A histidine on a surface loop marked the site where a nanobody met its target, a phytocyanin domain-containing protein from the BOP clade of grasses. Every structure and outcome described here was predicted by computation, and none was measured.

Target sequence: MWRCLCMSMLFKYSPSAHNVVAVNAAGYKSCSAPRGAKVYKSGSDRVTLARGTNYFICSFPGHCQAGMKIAVTAA

Starting nanobody: QVQLQESGGGLVQAGGSLRLSCAASGTLSSILYMGWYRQAPGKEREFVATILSNGRTFYADSVKGRFTISRDNAKNTVYLQMNSLKPEDTAVYYCAVVDRNYPGDPYWGQGTQVTVSS

Here is the predicted structure of the unmutated complex.
Amino acid sequence: MWRCLCMSMLFKYSPSAHNVVAVNAAGYKSCSAPRGAKVYKSGSDRVTLARGTNYFICSFPGHCQAGMKIAVTAA
Amino acid sequence: QVQLQESGGGLVQAGGSLRLSCAASGTLSSILYMGWYRQAPGKEREFVATILSNGRTFYADSVKGRFTISRDNAKNTVYLQMNSLKPEDTAVYYCAVVDRNYPGDPYWGQGTQVTVSS
């Protein structure tokens, strides 16, 4: 059995319109970030994924509620 | 292909009002949301307001209570009613439309100038 050590994900987006906020499962569901959440805003961000499910939202007002969010599972 | 055309900008005195319009045309598959952004001279483009397909609205703190975003779904048109205008609201205002299929890359209009004199 082999294991993936870590993966990275490249987020490409218009930085004037969006950002990427790393959140937990509760924050993903509620569209809220815990205090001190990591925020990416360059428009081209390479993010190292932890094993398990990684959750990201856009925190611009209304965007996460519209569906600007993603859950990514890394084995 | 989506084309956006803003209109309704102009020169207005402080305390005045303007109503911006943004008409979307072309091939629209599924609109996730529509919104307004603005860019003042020497500054980065900043968020102003969002309207979702279900009609929910969201605003930047700097415009809450003064600006109202609305839409006419039949015309694929979004509006920004701007009241109690301040010199700080002077900017080029851009309409944005986000398609569900390409959510990270909004369609942008060419912008409409709003100038608020004191």

Numbering is sequential along each chain, not by an antibody scheme, and all edits were to the nanobody. The histidine, His18, shared a target loop with Ser14, Ser16 and Ala17. Nearby, target Phe60, Pro61 and Gly62 led into the helical His63, Gln65 and Ala66, followed by Met68.

The first mutant combined Leu32 to Tyr, Tyr33 to Leu and Leu52 to Phe, and ranked far lower than the start. Originally, CDR1's Leu32 had rested on target Ala66 and Met68, its neighbour Tyr33 had hydrogen-bonded to target His18 and His63, and CDR2's Leu52 had covered target Gln65 and Ala66. The mutant could not be placed reliably, leaving the cause unclear.

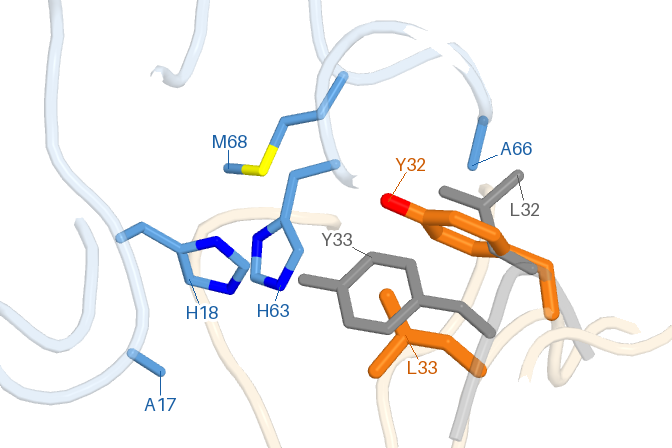
Tyr33 to Leu and Leu32 to Tyr near target His18, His63 and Ala66, with old side chains gray, new ones orange and target residues blue. Each close-up shows one of several predicted models, with close polar atoms joined by dashes; the text follows the consensus of the predictions, so the two can differ.

Gly104 to Trp, in CDR3, scored about level with the start. The backbone hydrogen bond to target Ser14 survived, and the indole reached target Tyr13, His18 and Met68. This extra packing brought no evident benefit, and the edit was not kept.

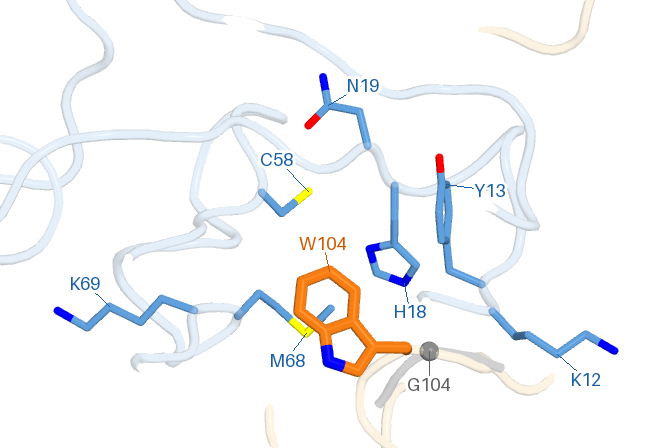
Gly104 to Trp beside target Tyr13, His18 and Met68.

Tyr33 to Lys, Leu52 to Ser and Tyr59 to Gln together scored far below the start. Tyr59 had only grazed target Pro61, whereas the other two had lain against the helix. Charged or small polar replacements may have suited that surface poorly, but no dependable pose emerged.

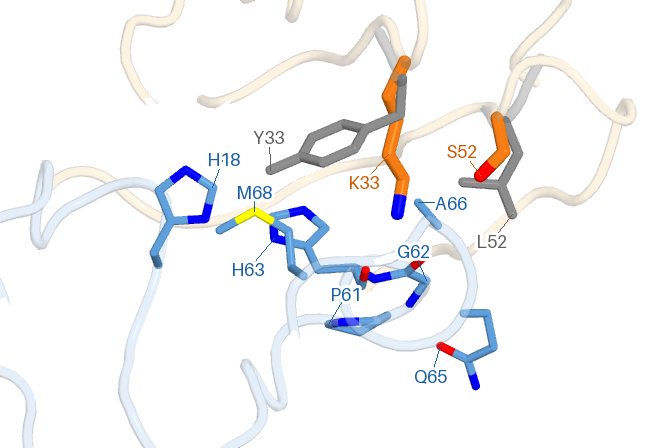
Tyr33 to Lys and Leu52 to Ser, overlaid on the earlier pose near target His63, Gln65 and Ala66.

A mutant carrying Tyr33 to Leu, Thr50 to Arg and Phe58 to Tyr ranked far lower than the start. In CDR2, Thr50 had hydrogen-bonded to the backbone of target Pro61, and Phe58 had covered target Pro61, Gly62 and Gln65. Arginine may have crowded this patch, although the new placement was too uncertain to tell.

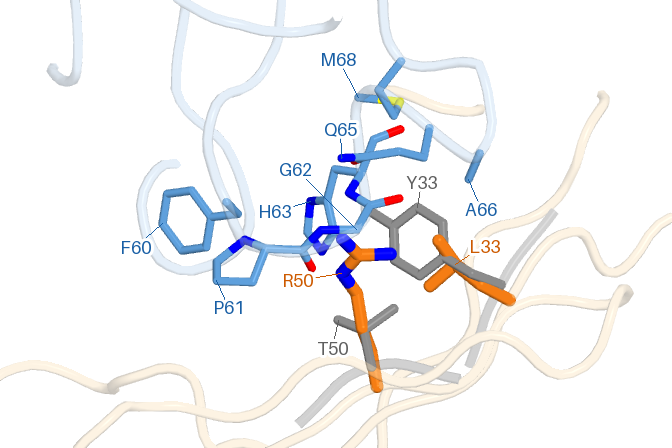
Tyr33 to Leu and Thr50 to Arg, overlaid on the earlier pose near target Pro61 and His63.

With Tyr33 to Ile, Phe58 to Trp and Pro106 to Val, the nanobody scored far above the start and became the running best. Ile33 gave up tyrosine's hydrogen bonds and nestled against target His63, Ala66 and Met68. Trp58 laid a broader ring over phenylalanine's former partners. In CDR3, Val106 met target Ser14 and His18 as well as Ala17, where proline had rested. Framework Tyr37 lost its hydrogen bond to target Ala17. Better nonpolar fit plausibly outweighed the lost bonds, but no single edit could be credited.

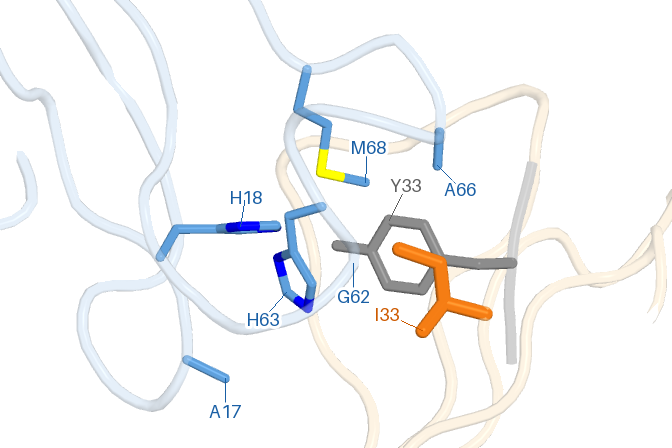
Tyr33 to Ile among target His18, His63, Ala66 and Met68.

Ile33 to Leu, Gly104 to Asn and Asp105 to Thr ranked far lower than this running best. Leu33 exchanged target Met68 for Gly62, Asn104 lacked glycine's backbone bond to target Ser14, and Thr105 lost aspartate's faint touch on that loop. The nanobody's Pro103 also lost its backbone bond to target His18, suggesting that CDR3 had shifted.

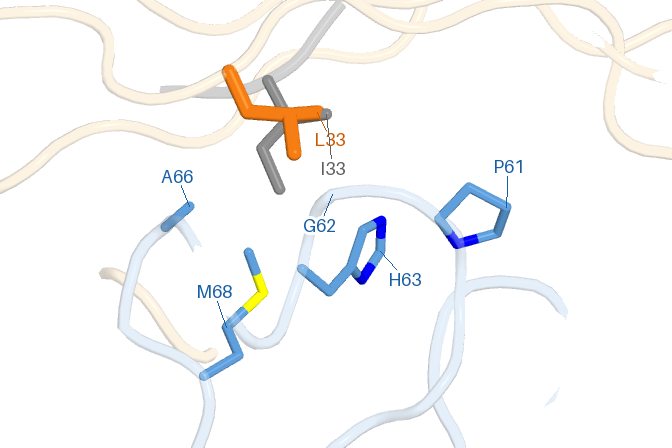
Ile33 to Leu near target Gly62, His63, Ala66 and Met68.

On its own, Leu52 to Asn scored far below the running best. Leucine had covered target Gly62, Gln65 and Ala66, while the mutant had no reliable pose. Glycine and alanine offer no polar side chain to an amide, so this patch probably favored a hydrocarbon partner.

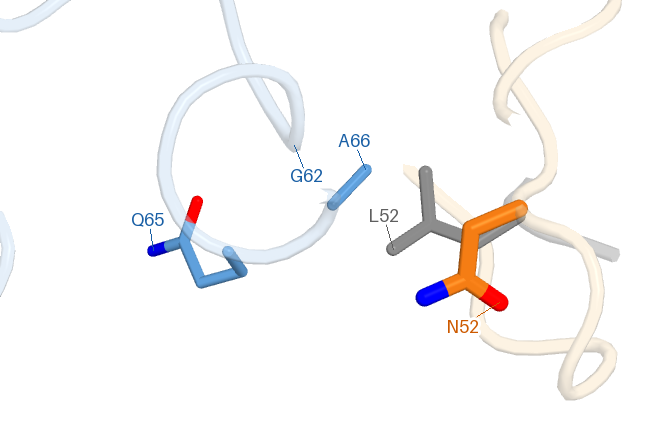
Leu52 to Asn beside target Gly62, Gln65 and Ala66.

The combination of Leu52 to Arg, Trp58 to Tyr, Asp105 to Gln and Val106 to Ala also ranked far lower. Its contacts could not be assigned, but it put a charge where leucine had met the helix and shortened side chains facing target Pro61 and Ala17, any of which might have hurt.

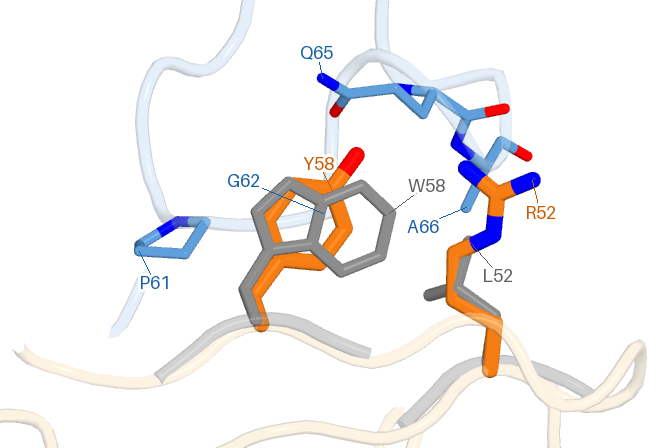
Trp58 to Tyr and Leu52 to Arg, overlaid on the earlier pose near target Pro61 and Gln65.

Leu52 to Ile ranked higher and became the running best. Isoleucine met the same target residues, Gly62, Gln65 and Ala66, but branches closer to the backbone, which may have adjusted how the nanobody sat. In CDR3, Pro103 picked up target Met68, and the backbones of Gly104 and Val106 gained hydrogen bonds to target Ser14. Meanwhile, the nanobody's Leu32 and Val98 eased away from target Ala66 and Met68, respectively.

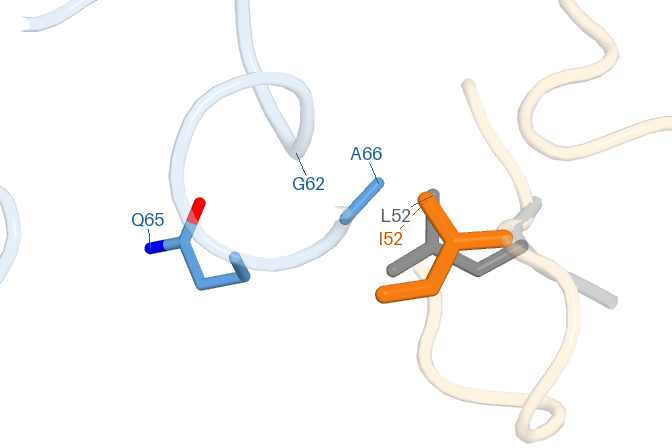
Leu52 to Ile beside target Gly62, Gln65 and Ala66.

A mutant with Ile52 to Val, Pro103 to Trp and Asp105 to Ser scored far below the running best. Val52 no longer reached target Gln65, and Ser105 made no lasting contact. Trp103 touched a much wider area than proline had, including target Phe11, Val20 and Phe56, but CDR3's backbone bonds to target Ser14 disappeared. Accommodating the indole may have pulled the loop out of register.

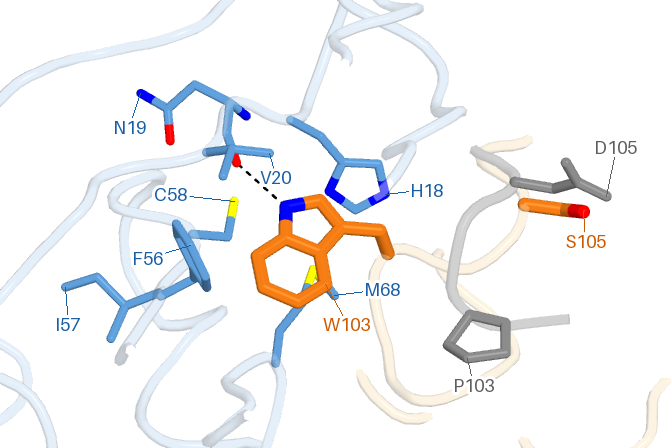
Pro103 to Trp and Asp105 to Ser near target His18, Val20 and Phe56, with the old nanobody overlaid on the new pose.

Ile52 to Phe, Pro103 to Trp, Asp105 to Glu and Val106 to Thr jointly ranked far lower than the running best. The original residues had engaged both the helix and the His18 loop of the target. Without a trustworthy pose, the loss could not be traced to either region.

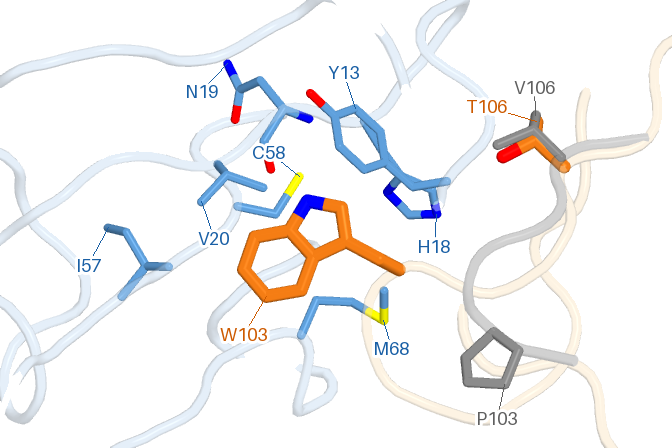
Pro103 to Trp and Val106 to Thr, overlaid on the earlier pose near target Tyr13, His18 and Met68.

The single edit Val106 to Ser scored far below the running best. Valine had pressed against target Ser14, Ala17 and His18, whereas serine merely brushed that loop and lost the backbone bond to Ser14. The branched nonpolar side chain probably supplied packing and helped position its own backbone.

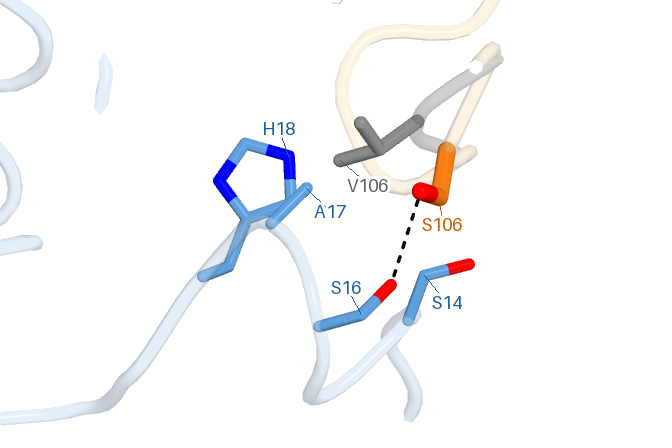
Val106 to Ser beside target Ser14, Ser16, Ala17 and His18.

Combining Ile52 to Pro, Trp58 to Leu and Asp105 to Ser gave a mutant that ranked far lower than the running best. No convincing arrangement replaced the earlier packing around target Gly62 and Gln65. Proline may have distorted CDR2, and leucine lacked tryptophan's flat face for target Pro61.

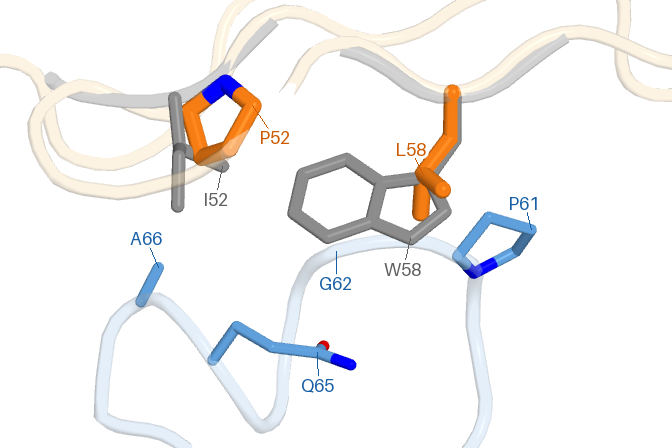
Trp58 to Leu and Ile52 to Pro, overlaid on the earlier pose near target Pro61, Gly62 and Gln65.

Ile33 to Tyr, Trp58 to His, Val98 to Leu and Gly104 to Leu likewise scored far below the running best. Ile33 and Trp58 had covered target His63 and Pro61, respectively, Val98 had skimmed target His18, and Gly104 had bonded to target Ser14. The new pose was too doubtful to explain the result.

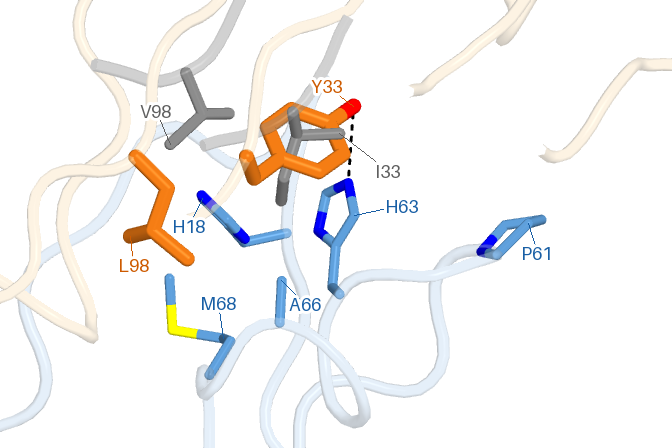
Ile33 to Tyr and Val98 to Leu near target His18, His63 and Ala66.

With Ile52 to Leu, Trp58 to Leu, Pro103 to Met and Gly104 to Met, the design ranked far lower than the running best. Its placement was unresolved. Besides undoing the gain at position 52 and removing the ring over target Pro61, it replaced a proline and glycine that may have shaped CDR3 for bonding to target His18 and Ser14.

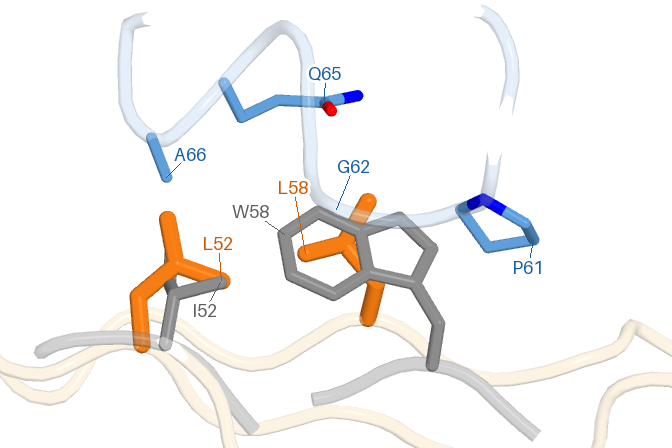
Ile52 to Leu and Trp58 to Leu near target Pro61, Gly62 and Gln65.

Ser30 to Gly, Asn54 to Asp, Tyr102 to Arg and Asp105 to Gln scored above the running best and were all kept. The first three positions had no persistent target contact before or after, and Gln105 only grazed target Ser14, much as aspartate had. The nanobody's Arg56 gained contact with target Gln65, while its Tyr37 left target Phe60. These small shifts did not clearly explain the gain.

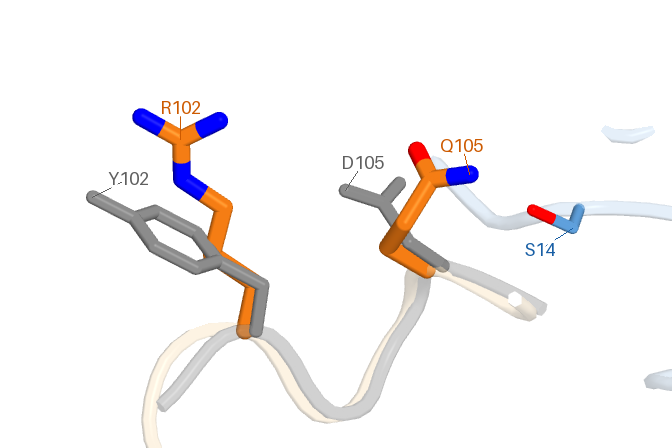
Asp105 to Gln and Tyr102 to Arg, shown with target Ser14.

Leu32 to Ile, Ile52 to Gln and Trp58 to Tyr ranked far lower than the new running best. Leu32 had scarcely reached target Ala66, while the other two had covered target Gly62 and Gln65. No reliable pose was found, though the amide at position 52 recalled the asparagine mutant.

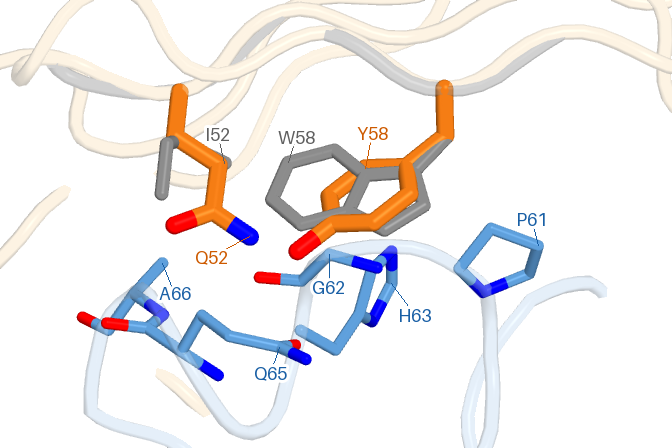
Trp58 to Tyr and Ile52 to Gln, overlaid on the earlier pose near target Pro61, Gly62 and Gln65.

The best design overall carried Gly30, Ile33, Ile52, Asp54, Trp58, Arg102, Gln105 and Val106. It ranked far higher than the start, with a confidently predicted interface.

Final nanobody: QVQLQESGGGLVQAGGSLRLSCAASGTLSGILIMGWYRQAPGKEREFVATIISDGRTWYADSVKGRFTISRDNAKNTVYLQMNSLKPEDTAVYYCAVVDRNRPGQVYWGQGTQVTVSS

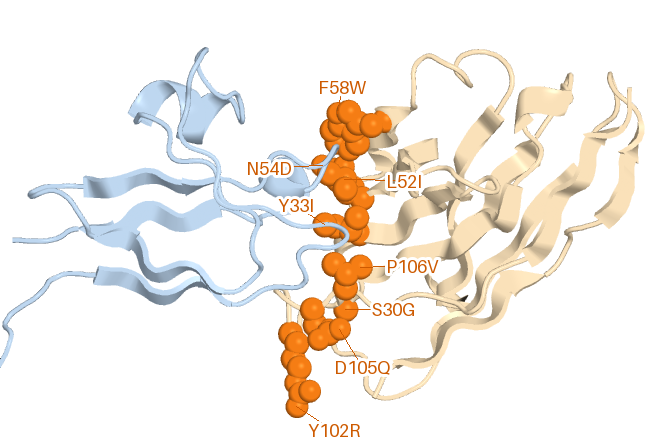
The final complex, with the target pale blue, the nanobody pale orange and side chains that differ from the start as orange spheres.

The predictions favored nonpolar cover for the target's stretch from Pro61 to Ala66, supplied by the nanobody's Ile33, Ile52 and Trp58. Evidence was clearest at position 52, where isoleucine outranked leucine and asparagine fell far behind, while Ile33 and Trp58 were supported only as part of a group. Against the target's loop from Ser14 to His18, they favored a compact hydrophobic valine at nanobody position 106, backbone hydrogen bonds from Pro103, Gly104 and Val106, and framework Trp108 alongside. They disfavored polar replacements at 52 and 106 and, less certainly because these came only in combinations, leucine at 33, smaller residues at 58 and bulkier ones at 103. Added contact alone, as with tryptophan at 104, did not improve predicted binding.